The target was a PadR family transcriptional regulator from a Gemmatimonadota bacterium.

Target sequence: MADAYHIGEFEQLVLLASLRLEETAYGIEIRRVLQEEGQRSVSRGALYKTLDRLCDKHMLEWEVSDSTPERGGLPRRRFRVTPDGVTALRRSKQTLARLWDGLEEVLG

Starting nanobody, numbered sequentially along the chain: QVQLQESGGGLVQAGDSLRLSCAASGRTLSDNGVGWFRQAPGKEREFVAASQKEDFYADSVKGRFTISRNNAKNTVYLQMNSLKPEDTAVYYCVASDIRGGPDYFADGGELYWGQGTQVTVSS

In silico complex, binder last:
């Protein structure tokens, strides 16, 4: 009965991009990965709303990265996927795998 | 659209306190990220403080400045204590379309800026 791990498609992509970036998962880098690896336009508004929602779901967390003189003292959030976020991704992958099973002739 | 108007600036002595206000109109700020930036003569605009889910401050003002908001009055405040001559600048109120952290401001998200209010701190 637990939809506690349900994630939408874009949430899934954001979590995956964050995992790929490891210790460099800043919002700007997450957006870059989504656009380059995901081959899609990603608005800043959509990304930051999704980052906030994933944090509210406890699937993503962040810490403040120390500011540098090059950024005018502006702090940045560095994101990390939580164990719950990994579980959500794993469940999503498993659900898709079950539904894709047997469709290879049509989908490949 | 949101329109922002700062007030409360002025000339003060080092060590004094000052409270800036930023009144918003056109839409409510309850779900928006809000913040303050400042620009000293001959310098680039720099981050001071932001408030969204949590409050963020530039290192140079931590412990001295406090951002707050009163959603019922649609107003954002910046309480500035222990002012230094280095705090002399035009202070700008800013709001974003969404609730984002200070990194959203840096990432070039859409921002609505006030006209600014001058703060001058004499030694």
């Amino acid at each position: 009965m637990a939809d506690a791990y349900h994630i939408g498609e874009f949430e899934q992509l954001v979590l995956l991009a964050s995992l790929r970036l490891e210790e460099t998962a800043y919002g700007i880098e997450i957006r870059r990965v989504l656009q380059e690896e995901g081959q899609r336009s990603v608005s800043r508004g959509a990304l930051y709303k999704t980052l906030d929602r994933l944090c509210d779901k406890h699937m993503l967390e962040w810490e403040v990265s120390d500011s540098t003189p090059e950024r005018g003292g502006l702090p940045r959030r560095r994101f990390r996927v939580t164990p719950d976020g990994v579980t959500a991704l794993r469940r999503s992958k498993q659900t898709l795998a079950r539904l894709w099973d047997g469709l290879e002739e049509v989908l490949g | 659209q949101v329109q922002l108007q700062e007030s409360g600036g002025g000339l003060v002595q080092a060590g004094d306190s000052l409270r800036l206000s930023c009144a918003a109109s056109g839409r409510t700020l309850s779900d928006n990220g809000v913040g303050w930036f400042r620009q000293a003569p001959g310098k680039e605009r720099e981050f001071v403080a932001a408030s969204q889910k949590e409050d963020f401050y530039a290192d140079s003002v931590k412990g001295r400045f406090t951002i707050s908001r009163n959603n019922a009055k649609n107003t954002v405040y910046l309480q500035m204590n222990s002012l230094k001559p280095e705090d002399t600048a035009v202070y700008y109120c800013v709001a974003s379309d969404i609730r984002g952290g200070p990194d959203y401001f840096a990432d070039g998200g859409e921002l609505y800026w006030g006209q600014g209010t001058q703060v001058t701190v004499s030694s």

All structures and binding outcomes here were predicted in silico rather than measured.

The first variant, p.Tyr104Lys in the binder's CDR3, was expected to reduce affinity. The tyrosine had rested against target Arg44 and Tyr48, and with lysine no reliable binding geometry emerged. Losing an aromatic ring while placing a positive charge beside an arginine may explain this. The starting design remained the current lead.

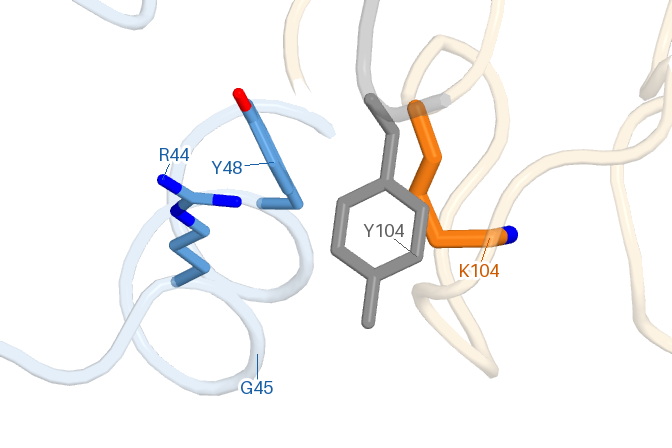
The p.Tyr104Lys edit, with the old side chain in gray, the new one in orange, and target Arg44, Gly45 and Tyr48 in blue. Each close-up shows one of several predicted models, with close polar atoms joined by dashes; some don't hold up in repeat predictions, and the text doesn't count them.

The CDR3 edit p.Pro102Phe was expected to enhance affinity greatly and became the current lead. Proline had lain against target Pro75, whereas phenylalanine met target Leu74 as the binder shifted. Binder Asp107 gained a salt bridge to target Arg31, and binder Lys53 replaced Glu54 and Phe56 in packing against target Trp62. The larger hydrophobic side chain, freed of proline's backbone constraint, plausibly seated CDR3 better on this target loop.

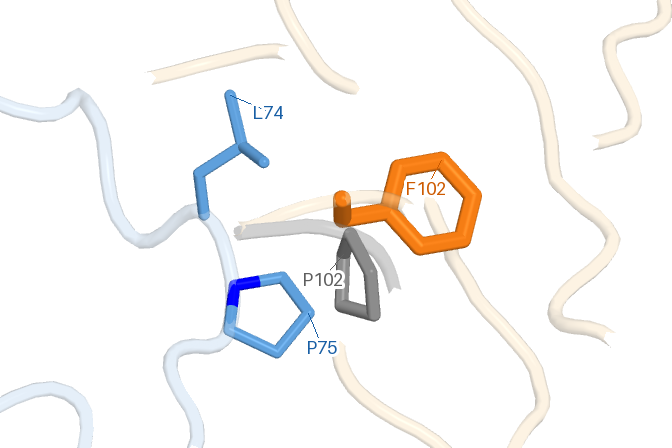
The p.Pro102Phe edit beside target Leu74 and Pro75.

For p.Lys53Arg + p.Glu54Gln + p.Phe102Pro, spanning CDR2 and CDR3, a large reduction in affinity was expected. Binder Lys53 had packed against target Trp62 and hydrogen-bonded to its backbone. Arginine instead met target Asp52 and formed a salt bridge with target Asp56, while the glutamine moved onto Trp62. The restored proline traded target Leu74 for Pro75, and binder Asp107 lost its bridge to target Arg31. Removing phenylalanine was a likely contributor, though this variant could not separate the edits.

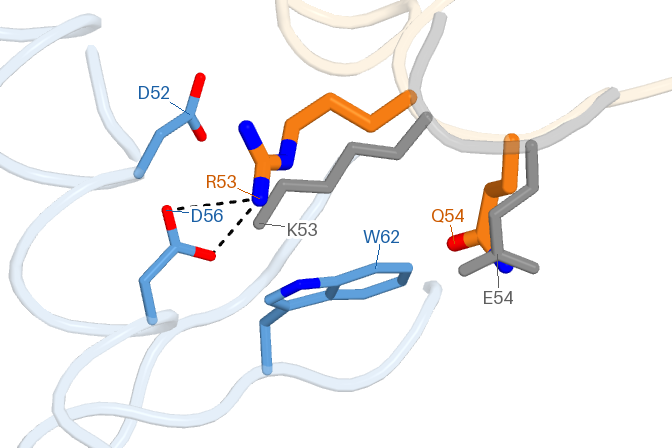
The p.Lys53Arg + p.Glu54Gln edits near target Asp52, Asp56 and Trp62, with the old binder superposed on the new pose.

In CDR3, p.Ala106Tyr was expected to reduce affinity sharply. Alanine had only grazed target Arg71. Tyrosine lay against target Arg71, Leu74 and Arg76 and hydrogen-bonded to the backbones of Arg71 and Leu74, while binder Asp103 gained a hydrogen bond to the backbone of target Arg77. These added contacts did not explain the decline.

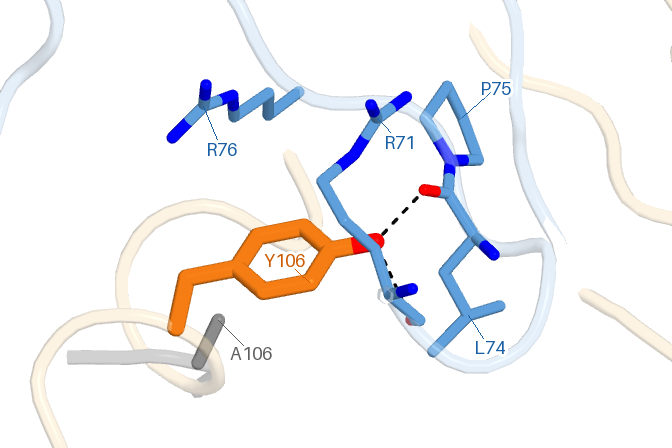
The p.Ala106Tyr edit among target Arg71, Leu74, Pro75 and Arg76.

The variant p.Gly108Ser was expected to reduce affinity greatly. This CDR3 glycine had made only glancing contact with target Arg44, yet the serine variant could not be placed with confidence. The loop may have needed glycine's backbone freedom or small size next to binder Asp107.

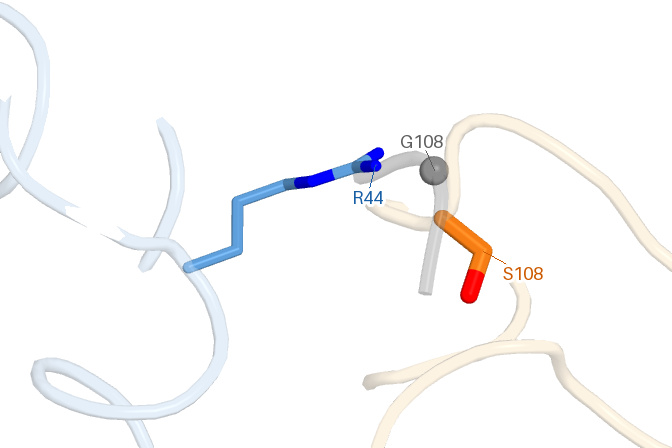
The p.Gly108Ser edit next to target Arg44.

With p.Arg99Asn, also in CDR3, reduced affinity was expected. Arginine had formed a salt bridge with target Asp56, and its backbone had hydrogen-bonded to target Asp52. Asparagine kept neither interaction and merely brushed target Tyr48 and Lys49. Binder Lys53 left target Trp62 for those aspartates, and binder Phe56 came off target Pro75. In this pose, the rearrangement apparently did not make up for the lost contacts.

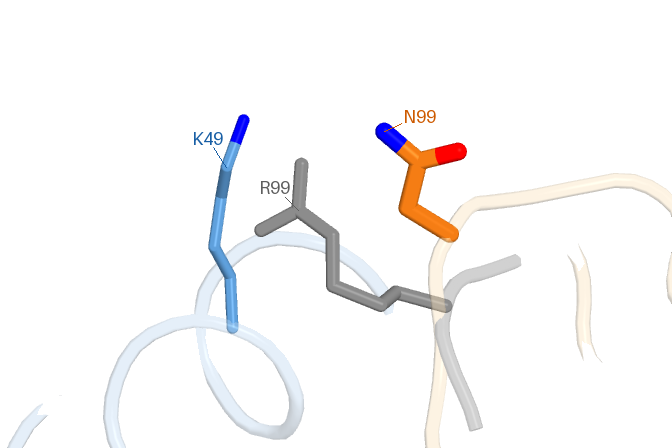
The p.Arg99Asn edit near target Lys49, with the old binder superposed on the new pose.

The neighbouring edit p.Ile98Val was expected to reduce affinity. Isoleucine had sat against Tyr48 and Lys49 on a target helix, but valine held no consistent contact. One carbon smaller, it probably fell short of the helix in this orientation.

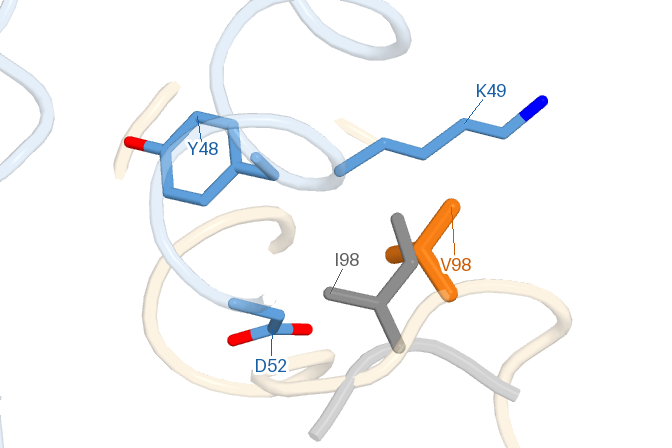
The p.Ile98Val edit with target Tyr48, Lys49 and Asp52.

For the CDR3 edit p.Asp107Asn, the expectation was greatly reduced affinity. Aspartate had nestled against target Ile28, Arg44 and Tyr48, forming salt bridges with target Arg31 and Arg44. It had also hydrogen-bonded to Tyr48 and, through its own backbone, to Arg44. Asparagine, similar in size but neutral, gave no dependable complex, suggesting that the carboxylate suited this basic patch far better than an amide.

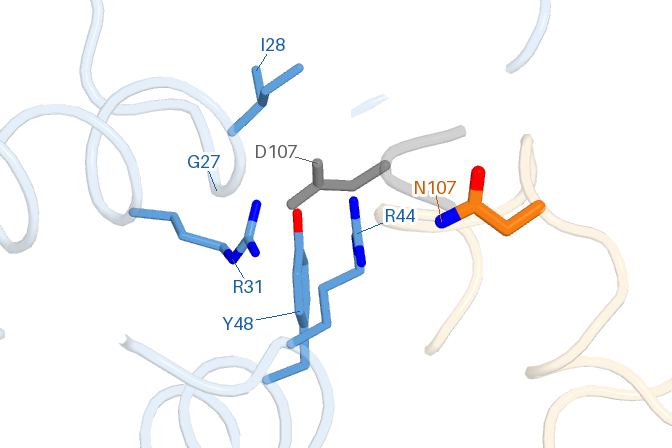
The p.Asp107Asn variant superposed on the earlier pose, near target Ile28, Arg31, Arg44 and Tyr48.

The CDR3 combination p.Tyr104Phe + p.Asp107Glu + p.Gly109Tyr was expected to reduce affinity severely. It removed a hydroxyl beside target Arg44 and Tyr48, lengthened the acid that had bridged target Arg31 and Arg44, and put a bulky ring where glycine had skimmed Arg44. No trustworthy pose resulted. Crowding was possible, but no single edit could be blamed.

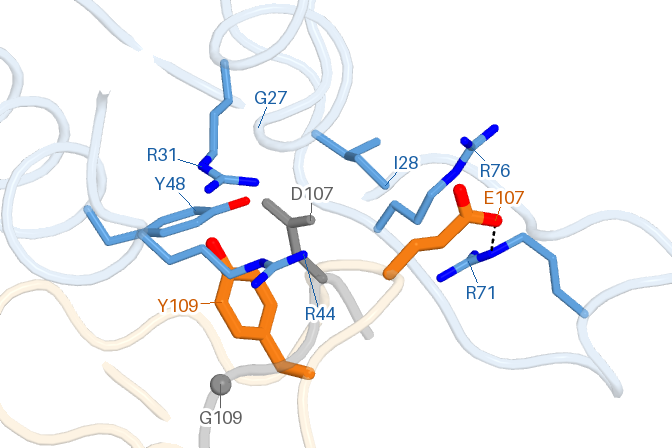
The p.Asp107Glu + p.Gly109Tyr edits amid target Ile28, Arg31, Arg44, Tyr48, Arg71 and Arg76.

The single edit p.Gly109Ala was expected to reduce affinity. Like glycine, alanine scarcely reached target Arg44, but contacts changed elsewhere. Binder Phe102 moved from target Leu74 to Arg76, binder Lys53 exchanged target Trp62 for a salt bridge to Asp56, and binder Phe56 lost target Pro75. Binder Phe47 gained a backbone hydrogen bond with target Gly72. The added methyl may have acted indirectly, through the shape of CDR3.

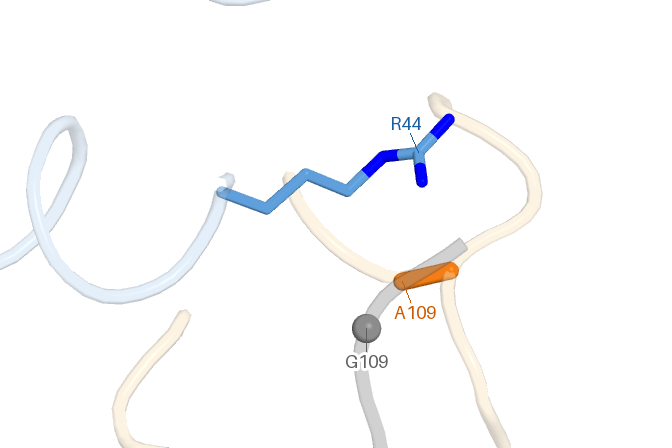
The p.Gly109Ala edit beside target Arg44.

Together, p.Gln52Thr + p.Ile98Val + p.Ala106Tyr were expected to enhance affinity, and they joined p.Pro102Phe in the current lead. In CDR2, glutamine had lightly touched target Trp62 and Arg77, whereas threonine made no lasting contact. Valine this time preserved the packing against target Tyr48 and Lys49. Tyrosine, replacing an alanine that had hardly reached the target, lay along target Leu74, Pro75 and Arg76 and hydrogen-bonded to the Pro75 backbone.

The pose shifted, so that binder framework residues Phe37 and Phe47 released target Leu74, binder Phe102 gained target Val64 and Arg76, and binder Lys53 bridged to target Asp56. Both CDR3 edits had been unfavorable alone, so the new seating may have accommodated them. Whether threonine enabled it was unresolved, since that edit was never isolated.

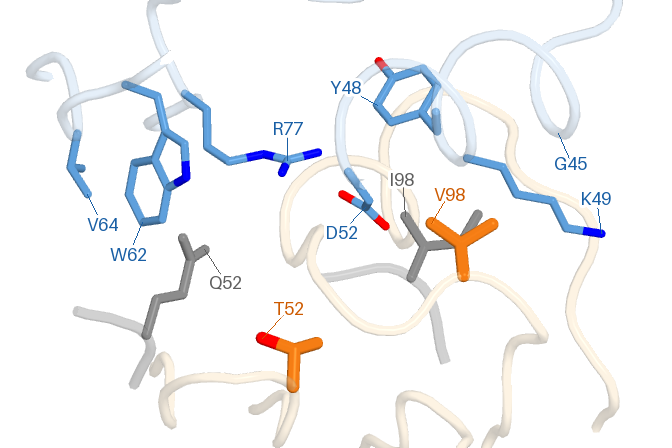
The p.Gln52Thr + p.Ile98Val edits with target Tyr48, Lys49, Trp62, Val64 and Arg77.

In CDR2, p.Glu54Gln was expected to reduce affinity. Glutamate had grazed target Trp62, and glutamine was similarly marginal at target Val64. The binder shifted, however, and its Phe102 lost target Val64, Arg76 and Arg77. That loss seemingly outweighed new packing by binder Phe47, Phe56 and Asp107 against target Leu74, Trp62 and Tyr48, respectively.

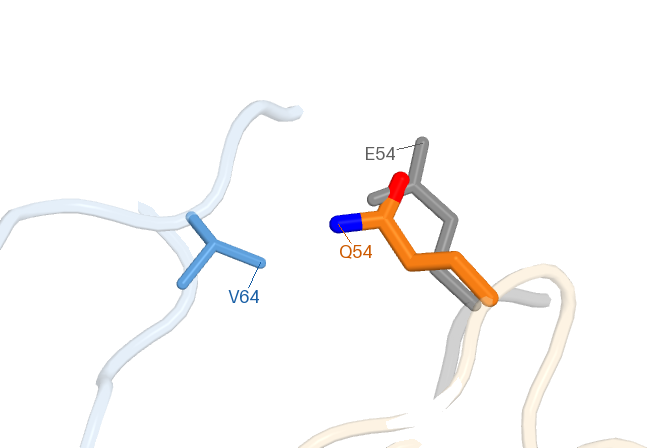
The p.Glu54Gln edit near target Val64, with the old binder superposed on the new pose.

With p.Asp97Ser + p.Val98Tyr + p.Asp107Ser in CDR3, a reduction in affinity was expected. Binder position 97 lost a faint contact with target Lys49. The tyrosine kept valine's packing partners and added target Asp52, hydrogen-bonding to it and to the backbone of target Tyr48. Binder Ser107 retained the backbone hydrogen bond to target Arg44 and leaned on Tyr48. It lacked aspartate's salt bridge to target Arg76, hydrogen bond to Tyr48 and packing against target Ile28. Those losses may have outweighed the tyrosine's gains, although the edits were not separated.

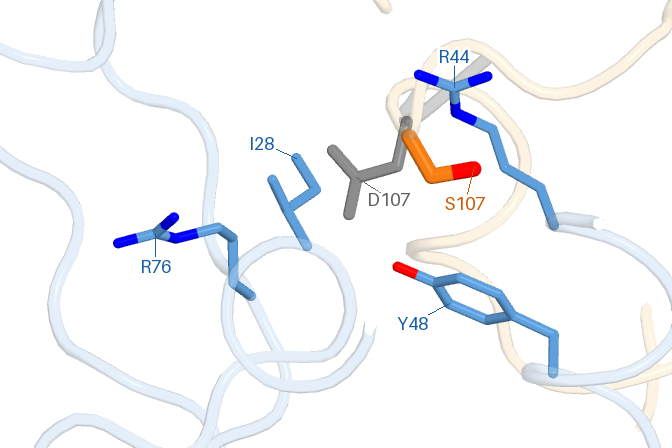
The p.Asp107Ser edit among target Ile28, Arg44, Tyr48 and Arg76.

The edit p.Asp97Glu was expected to leave affinity essentially unchanged and was not carried forward. Aspartate had only skimmed target Lys49, and the longer glutamate found no steady partner, consistent with a peripheral CDR3 position.

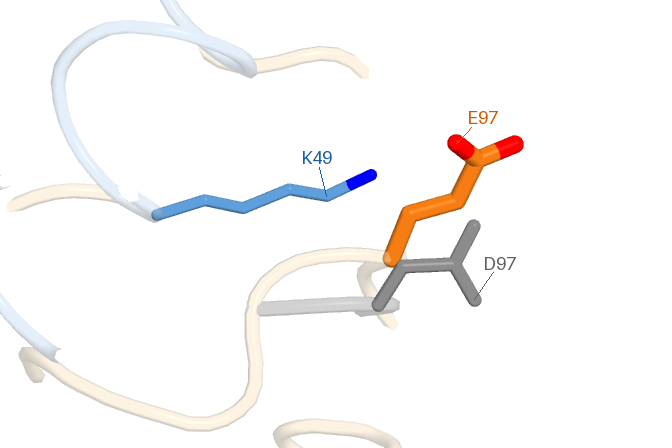
The p.Asp97Glu edit near target Lys49.

The CDR3 variant p.Val98Phe + p.Asp103Tyr + p.Asp107Gly was expected to reduce affinity greatly, and its placement on the target was uncertain. Binder Asp103 had packed against target Arg76 and Arg77, forming a salt bridge with Arg77 and a hydrogen bond to its backbone. Binder Asp107 had bridged to Arg76. Removing both acids probably spoiled the charge match, though the larger ring introduced beside target Tyr48 and Lys49 could also have contributed.

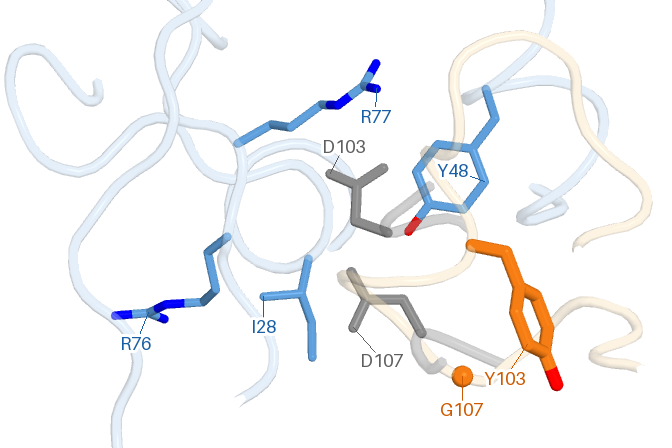
The p.Asp103Tyr + p.Asp107Gly edits with target Ile28, Tyr48, Arg76 and Arg77.

For p.Arg99Leu, enhanced affinity was expected, and the edit entered the current lead. By this stage the CDR3 arginine no longer held its earlier salt bridge and only brushed target Asp52 and Asp56. Leucine likewise barely reached Asp52, and binder Val98 lost its packing against target Lys49. The arginine had perhaps become dispensable in the shifted pose, but the contacts did not account for the gain.

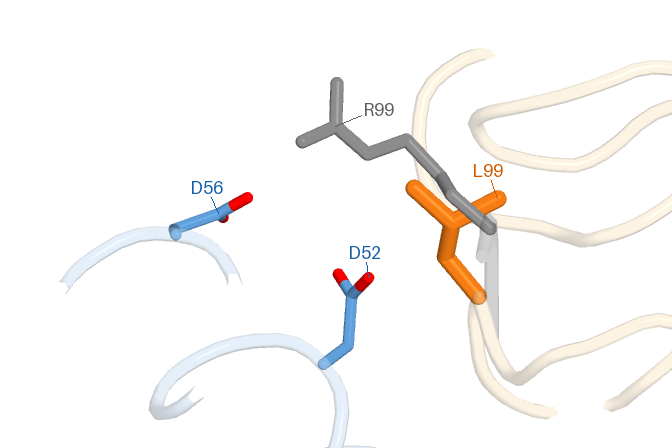
The p.Arg99Leu edit near target Asp52 and Asp56.

The reversion p.Phe102Pro was expected to reduce affinity sharply. Phenylalanine had been lodged against target Trp62, Val64, Arg76 and Arg77, whereas proline made no persistent contact. Binder Asp103 also lost its packing against Arg76 and its hydrogen bond to the Arg77 backbone, and binder Asp107 left target Ile28. The ring appeared both to cover this surface and to help position the nearby acids.

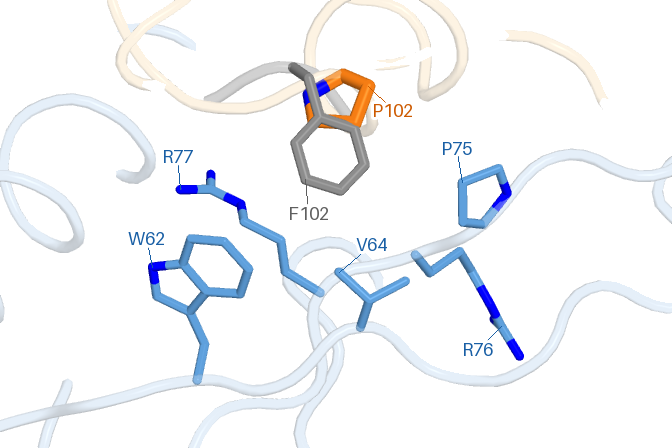
The p.Phe102Pro edit among target Trp62, Val64, Pro75, Arg76 and Arg77.

The best design overall carried p.Gln52Thr + p.Ile98Val + p.Arg99Leu + p.Pro102Phe + p.Ala106Tyr. These edits were expected to enhance affinity greatly over the starting design, and the interface was modelled with confidence.

Final sequence: QVQLQESGGGLVQAGDSLRLSCAASGRTLSDNGVGWFRQAPGKEREFVAASTKEDFYADSVKGRFTISRNNAKNTVYLQMNSLKPEDTAVYYCVASDVLGGFDYFYDGGELYWGQGTQVTVSS

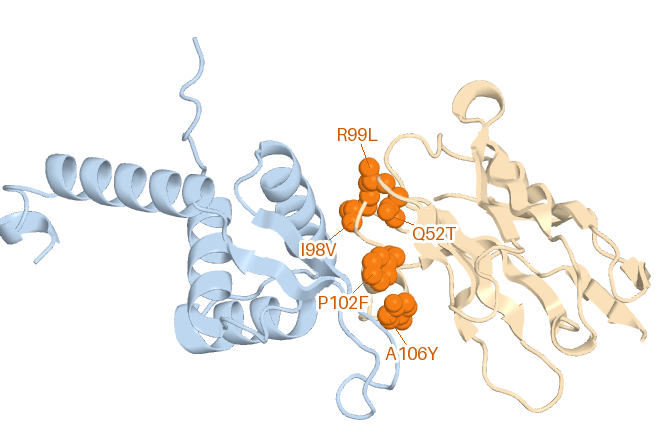
The whole final complex, with the target in pale blue, the binder in pale orange and side chains that differ from the start as orange spheres.

The predictions favored a binder whose CDR3 combined aromatic and acidic side chains. The clearest preferences were phenylalanine at binder position 102, against target Trp62, Val64, Arg76 and Arg77; tyrosine at 104, against target Arg44, Gly45 and Tyr48; and aspartate at 107, bonded to target Arg44, Tyr48 and Arg76. Salt bridges from binder Asp103 to target Arg77 and from binder Lys53 to target Asp56 completed the charge match, though neither binder residue was edited alone. Binder Thr52, Val98 and Tyr106 were favored as a set, with the tyrosine along the target's Leu74 to Arg76 loop, and binder Leu99 was favored on that background.

The predictions disfavored proline at binder position 102, lysine at 104, amides in place of the acids at 54 and 107, and even small side chains replacing the glycines at 108 and 109. Added contacts did not ensure higher predicted affinity, and an edit's value could depend on the edits that accompanied it.